The binder covers a patch made of a loop and the helix that follows it, where an exposed phenylalanine and methionine lie among charged and polar side chains. This surface belongs to the THUMP domain of ribosomal RNA large subunit methyltransferase K/L from Pasteurella multocida.

The target sequence: TQYRVLLWTRLASRILLPIVTCKVYSDLDLYSAVVGQNWLDYFDEKAHFMVDFNGTNREIRHTQFGAMRVKDGIVDYFERVGKPRPNVDKSQPDIRIHAYLNREELVISLDL

The starting design, a 63-residue minibinder with three helices: MKEYFTEKEIEILEKARKEAKEEEGKYSISELAQYFIGGLAEEDVELDMSFDDVKKIFNEYFN

Structure prediction before any mutation:
């Protein structure tokens, strides 16, 4: 039973815990939704994180730009609350942030 | 421009300007920055800046 649960977890490496769902009509909408989340509920400034952004729309035309805006919002949150900025690390992250944009619908999740 | 970006990044920026003009015609600084960031990612080049940093540099250089 315990081994079946562990195997399921490894096979389902894309288990996503939703954090925020919002409508995005501009990069400001994206940034505002991100900076408004209490990221310290999920990780502290010593953790390395990365952002994986999927989907585009008319205003967010490149996924890498979307990823940058999510990263900007997380970093600015930590600065706003008086903490050092966490390090972005795509090779060995402690925390993986997934953002999925479908038209105007954005879901940001933790990849568990 | 060399005080902010490497030669490789400048090459990517020049390519991004051409792409932005082809796709948008007239383009804003924000649109140019999107194409630049896309180009950096295509070349696996990391940029340790925020979007606002990039926009500030672009406004200084292009405006």
């Amino acid at each position: 039973t315990q081994y079946r649960v562990l195997l399921w977890t490894r096979l389902a490496s894309r288990i996503l815990l939703p954090i925020v769902t919002c409508k995005v009509y501009s990069d400001l909408d994206l940034y505002s939704a991100v900076v408004g989340q209490n990221w310290l509920d999920y990780f502290d400034e010593k953790a390395h994180f990365m952002v994986d952004f999927n989907g585009t729309n008319r205003e967010i035309r490149h996924t890498q730009f979307g990823a940058m805006r999510v990263k900007d919002g997380i970093v600015d949150y930590f600065e706003r609350v008086g903490k050092p900025r966490p390090n972005v690390d795509k090779s060995q992250p402690d925390i993986r942030i997934h953002a999925y944009l479908n038209r105007e619908e954005l879901v940001i999740s933790l990849d568990l | 421009m060399k005080e902010y970006f490497t030669e490789k990044e400048i090459e990517i920026l020049e390519k991004a300007r051409k792409e932005a003009k082809e796709e948008e015609g007239k383009y804003s600084i924000s649109e140019l920055a999107q194409y630049f960031i896309g180009g950096l990612a295509e070349e696996d080049v990391e940029l340790d800046m925020s979007f606002d940093d990039v926009k500030k540099i672009f406004n200084e250089y292009f405006n």

Every structure and change in binding here is computed, not measured. Each variant is built on the best design so far, called the reference, and compared with it.

What does I37V do in the binder's second helix, where Ile37 rests against the target's Gln64, Phe65 and Met68? Predicted affinity falls, and the binder can no longer be placed reliably. Valine is one carbon shorter and may not reach far enough into this largely hydrophobic patch.

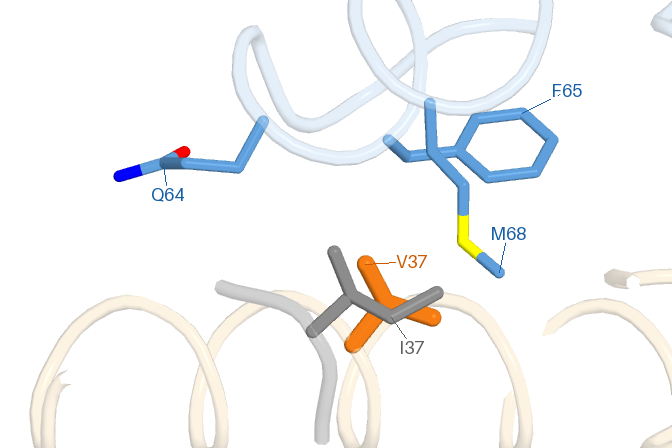
I37V beside the target's Gln64, Phe65 and Met68, with the old side chain gray, the new one orange and target residues blue. The close-ups each come from a single predicted structure, whose polar contacts are dashed; some don't hold up in repeat predictions, and the text doesn't count them.

What if E24D and M49K accompany I37V? The binder's Glu24 forms a salt bridge with target Arg61, and its Met49 makes a backbone hydrogen bond to target Lys71. This variant is also a poorer predicted binder, with an uncertain position. Since I37V is harmful alone, we learn little about its companions.

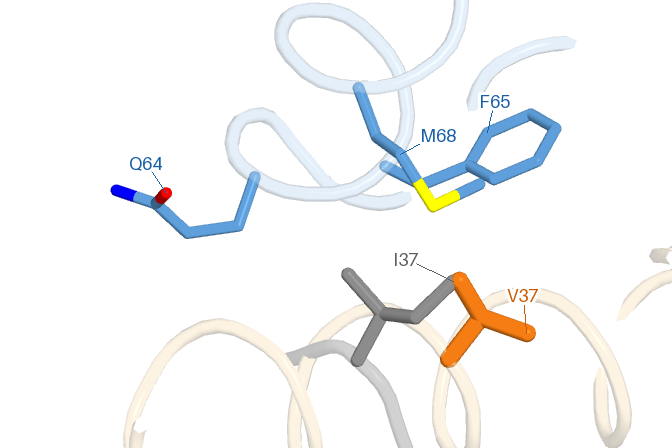
I37V, one of this variant's mutations, with the target's Gln64, Phe65 and Met68.

How does Y35D fare, replacing a second-helix tyrosine that leans on target His62? Predicted affinity rises, and this becomes the reference. Asp35 hydrogen-bonds to His62 and forms a salt bridge with target Arg61, which loses its link to binder Glu24. Binder Asp52 also pairs with target Arg69. An acid probably suits the arginine and histidine better than a ring does.

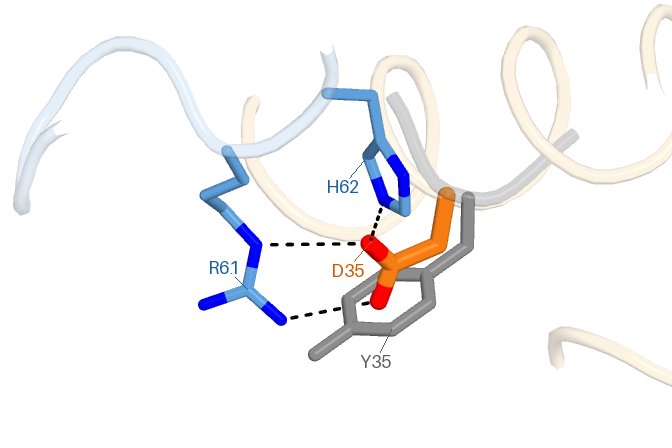
Y35D with the target's Arg61 and His62.

What happens when A20I, at a first-helix site with no lasting target contact, joins D35Y, which replaces the acid bonded to target Arg61 and His62? The result is a poorer predicted binder with no dependable placement. Losing the acid is a likely cause, though Ile20 may contribute.

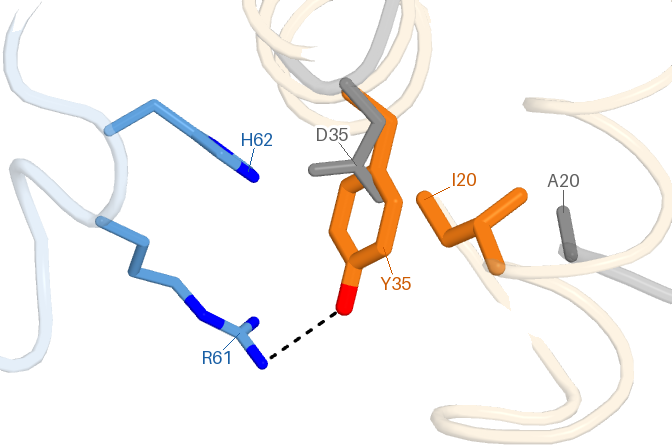
D35Y and A20I, with the target's Arg61 and His62.

Does E23Y matter, at a first-helix glutamate that only grazes target Arg61? Predicted affinity holds about level, so the reference stays. Tyr23 finds no regular partner, suggesting that it lies outside the working interface. Elsewhere, binder Asp52 loses its salt bridge to target Arg69 at no evident cost.

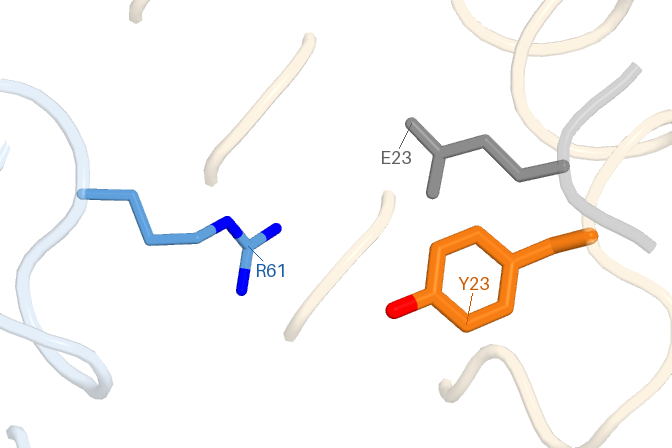
E23Y with the target's Arg61.

What about Q34Y with F51V? Binder Gln34 hydrogen-bonds to the target backbone at Glu59 and Arg61 and lies against Arg61 and Phe65. Phe51, in the binder's third helix, contacts target Asp27, Phe65 and Arg69 and makes a backbone hydrogen bond to Asp72. Predicted affinity falls sharply, and no clear binding mode remains. Tyrosine probably cannot reproduce the amide's bonds, and valine offers less surface than phenylalanine, but the effects cannot be separated.

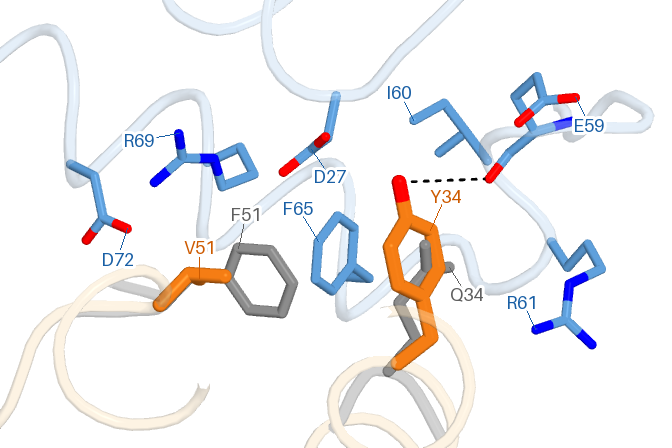
Q34Y and F51V amid target residues including Glu59, Arg61, Phe65 and Arg69.

How do I37M, M49Y and S50N work together? Binder Ile37 sits on target Phe65 and Met68, while the binder's loop residues Met49 and Ser50 brush the target around Met68 and Lys71. They make a poorer predicted binder whose placement is unresolved. Flexible methionine may fit less snugly than isoleucine, although either loop mutation could be responsible.

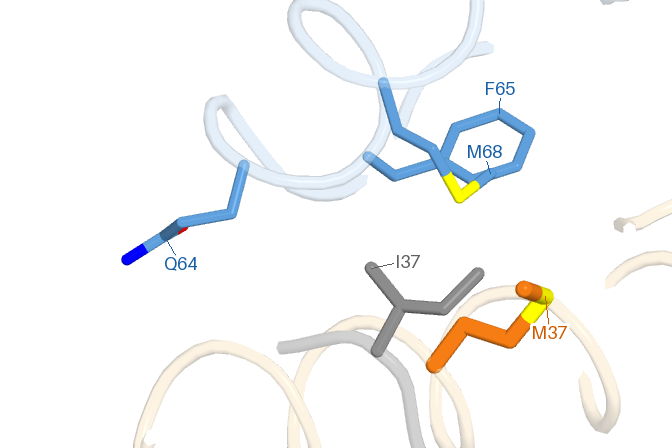
I37M with the target's Gln64, Phe65 and Met68.

What comes of K21L, G38A and D52Y? In the binder, Lys21 has no consistent contact, Gly38 just reaches target His62, and Asp52 pairs with target Arg69. Predicted affinity probably falls, and the reference stands. Ala38 presses on His62, Tyr52 trades the salt bridge for packing and a hydrogen bond with Arg69, and binder Phe51 loses its bond to target Asp72. New salt bridges form elsewhere, so the contacts offer no clear explanation.

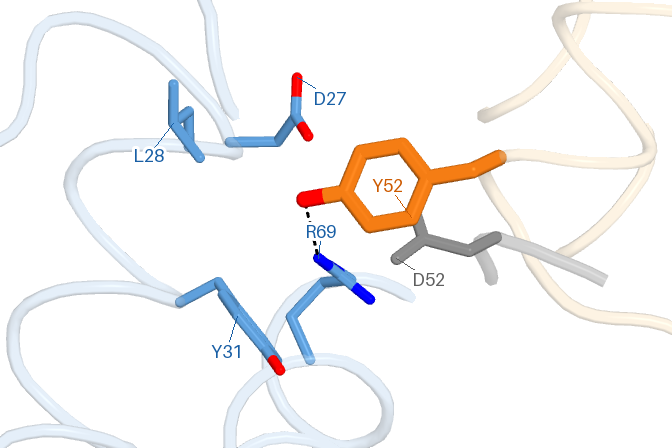
D52Y with the target's Asp27, Leu28, Tyr31 and Arg69.

What does D35W do in place of the aspartate that engages target Arg61 and His62? Predicted affinity falls, leaving no trustworthy model of the complex. Like tyrosine, tryptophan is bulky and uncharged, which supports the idea that this site prefers an acid.

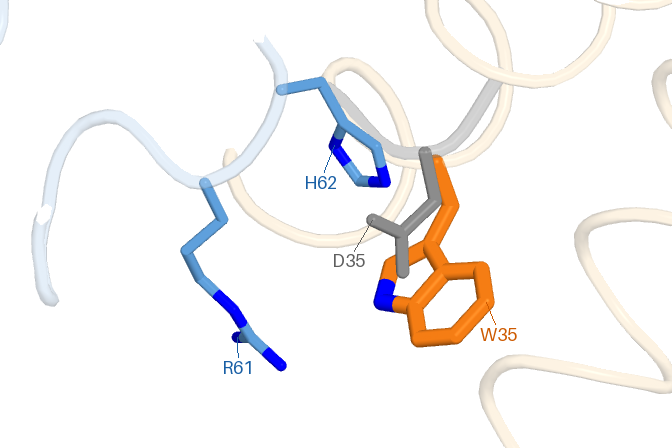
D35W with the target's Arg61 and His62.

And D35E at that same site, paired with M49L, where methionine skims target Met68 and Lys71? This is a better predicted binder, and both mutations enter the reference. Glu35 keeps the bonds to target Arg61 and His62 and also packs against the histidine. Leu49 makes a backbone hydrogen bond to Lys71, and binder Glu46 gains a salt bridge with target Lys90. Leucine may seat the loop better, though neither mutation is tested alone.

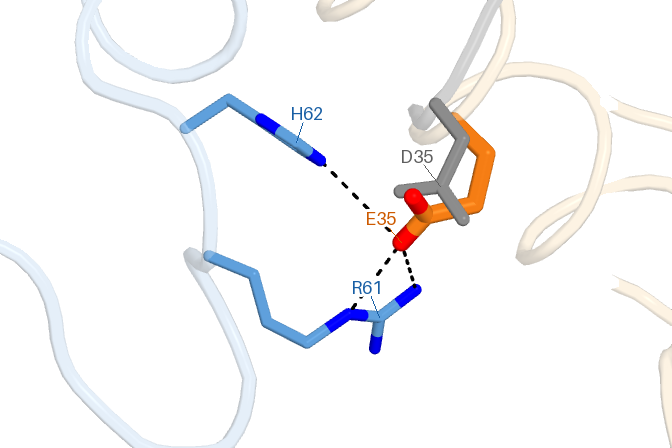
D35E with the target's Arg61 and His62.

What does S50Y change, given that serine only lightly meets target Met68, Lys71 and Asp72? Predicted affinity is about the same, and serine stays. Tyr50 lies against target Lys71, Asp72 and Val75, but binder Glu35 lets go of target His62 and the salt bridge to target Lys90 disappears. Gains and losses may cancel.

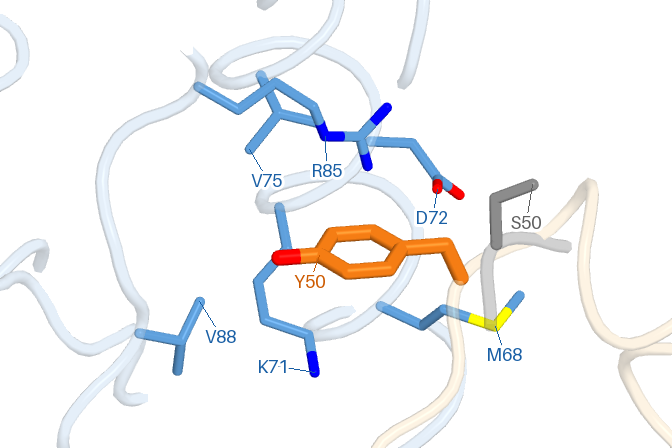
S50Y with target residues including Lys71, Asp72 and Val75.

Where do E31D, E35D and V45I lead? Binder Glu31 hardly reaches target Arg61, Glu35 engages both Arg61 and His62, and Val45 in the binder's loop has no stable contact. Predicted affinity rises, and all three carry forward. Asp31 makes a salt bridge and a backbone hydrogen bond with Arg61, Asp35 keeps its position's polar bonds, and Ile45 stays clear. Flanking the arginine with short acids is a plausible, unproven source of the gain.

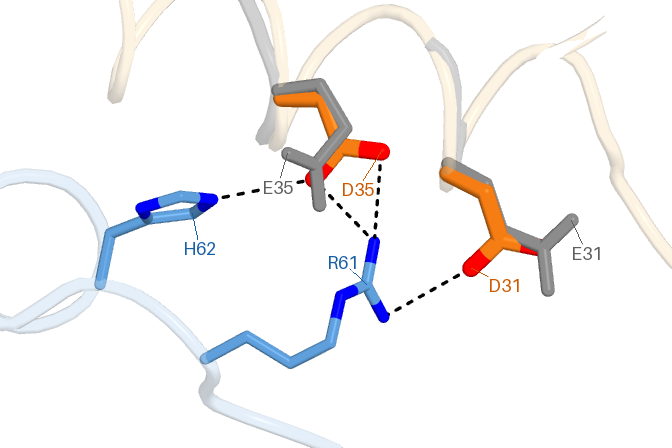
E35D and E31D with the target's Arg61 and His62.

Do K21L, E24Y and F62Y matter, when none of these first- and third-helix residues steadily touches the target? The variant is a better predicted binder and becomes the reference. The new side chains make no lasting target contact either, so the interface does not explain the result.

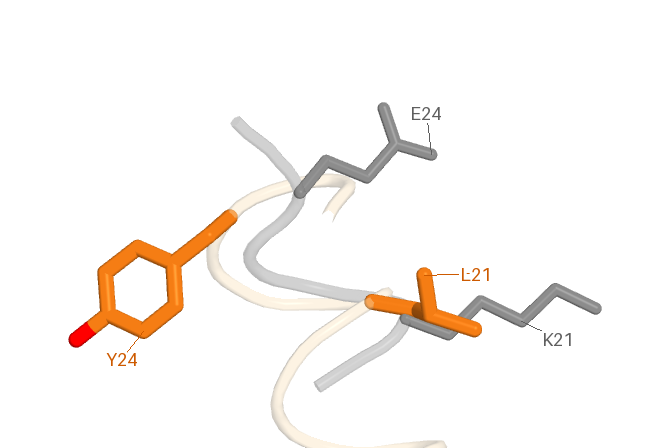
K21L and E24Y, with no target residue near enough to draw.

What follows from G38S and L49K, at the glycine grazing target His62 and the leucine whose backbone bonds to target Lys71? Predicted affinity falls steeply, and the binder has no settled position. Serine may crowd a close approach, or the new lysine may be repelled by Lys71.

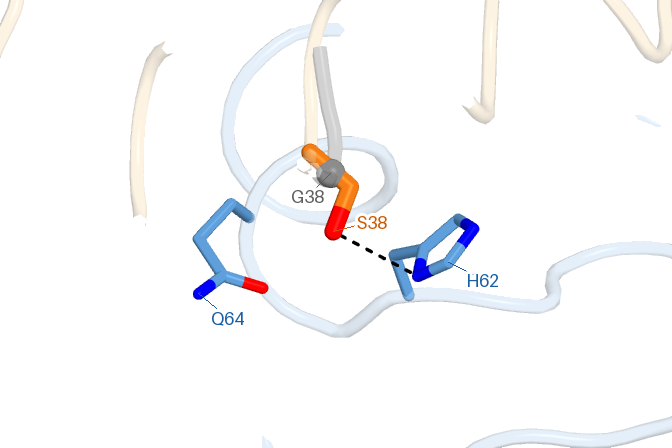
G38S with the target's His62 and Gln64.

How about L49E with S50Y, changing that same leucine and the serine that skirts target Met68, Lys71 and Asp72? This is a much poorer predicted binder. Glu49 loses the bond to Lys71 and scarcely meets Met68, although Tyr50 packs and hydrogen-bonds with target Asp72 and Asp76. Because S50Y alone is neutral on an earlier reference, suspicion falls on L49E. Position 49 may need an aliphatic side chain to hold the loop in place.

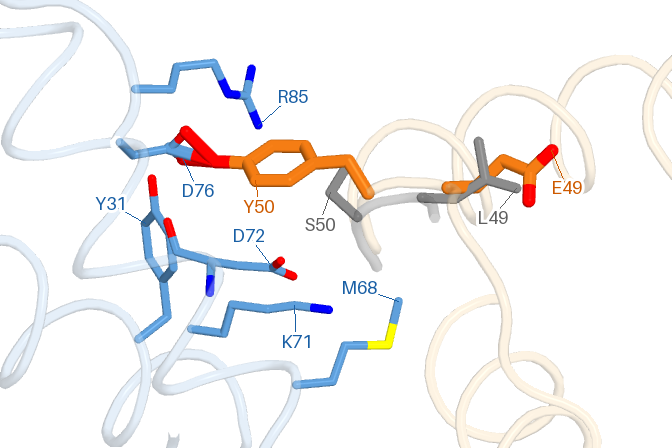
S50Y and L49E with target residues including Met68, Lys71, Asp72 and Asp76.

What do A41P and S50K bring, replacing a second-helix alanine that rests on target Gln64 and the loosely engaged serine? Predicted affinity hardly moves, and neither is kept. Pro41 loses its contact, while Lys50 forms salt bridges with target Asp76 and Glu79 but approaches the positive Arg85. These effects may offset one another.

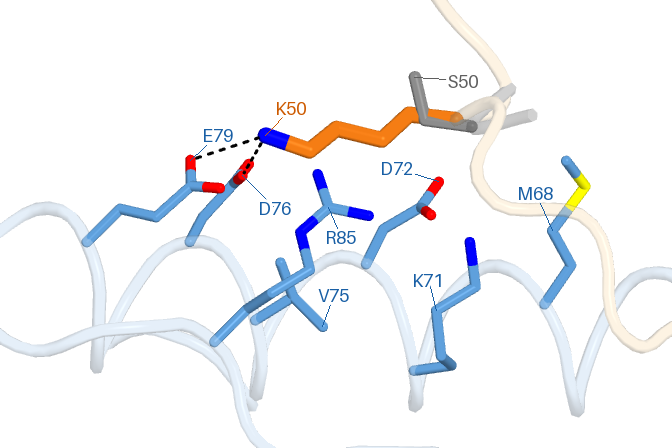
S50K with target residues including Asp72, Asp76, Glu79 and Arg85.

What is the effect of A41N with F51Q, at the alanine on target Gln64 and the ring against target Phe65 and Arg69? Predicted affinity falls a long way, with no reliable placement. Losing the ring seems the likelier cause, since position 41 accepts proline in another variant, but Asn41 could contribute.

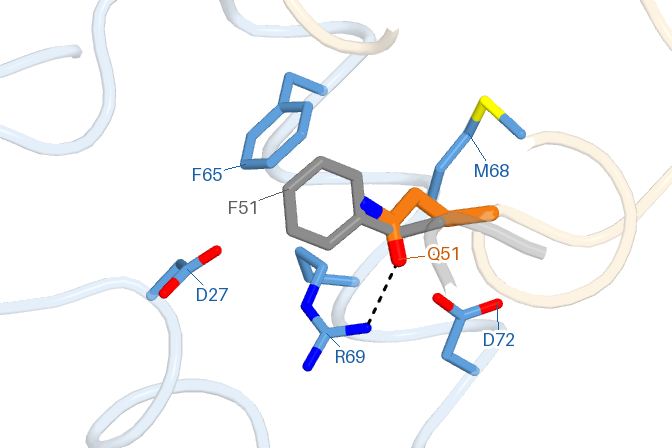
F51Q with the target's Asp27, Phe65, Met68, Arg69 and Asp72.

The best design overall carries K21L, E24Y, E31D, Y35D, V45I, M49L and F62Y. It is a far better predicted binder than the start, with a confidently modelled interface.

Its sequence: MKEYFTEKEIEILEKARKEALEEYGKYSISDLAQDFIGGLAEEDIELDLSFDDVKKIFNEYYN

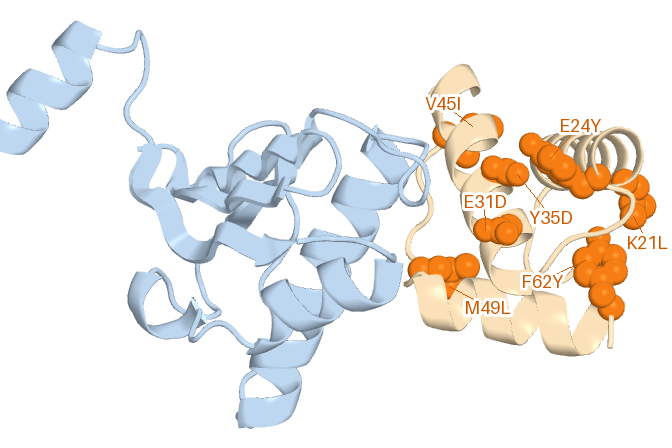
The final complex, with the target pale blue, the binder pale orange and side chains that differ from the start as orange spheres.

So what does this target want? The predictions favor a second helix that offers acids at positions 31 and 35 to target Arg61, with the latter also bonding to His62, and a glutamine at 34 to meet the backbone of that target loop. Alongside, they favor hydrophobic cover for target Phe65 and Met68: isoleucine at binder position 37 touches both, and phenylalanine at 51 spans Phe65 and Arg69. In the binder's loop, Leu49 bonds through its backbone to target Lys71 and Glu46 pairs with target Lys90, while extra contacts from position 50 bring no clear benefit.

The predictions most clearly disfavor an aromatic residue at binder position 35 and valine at 37. On the less direct evidence of combined mutations, they also argue against replacing the binder's Gln34 or Phe51, enlarging Gly38, or putting either charge at position 49.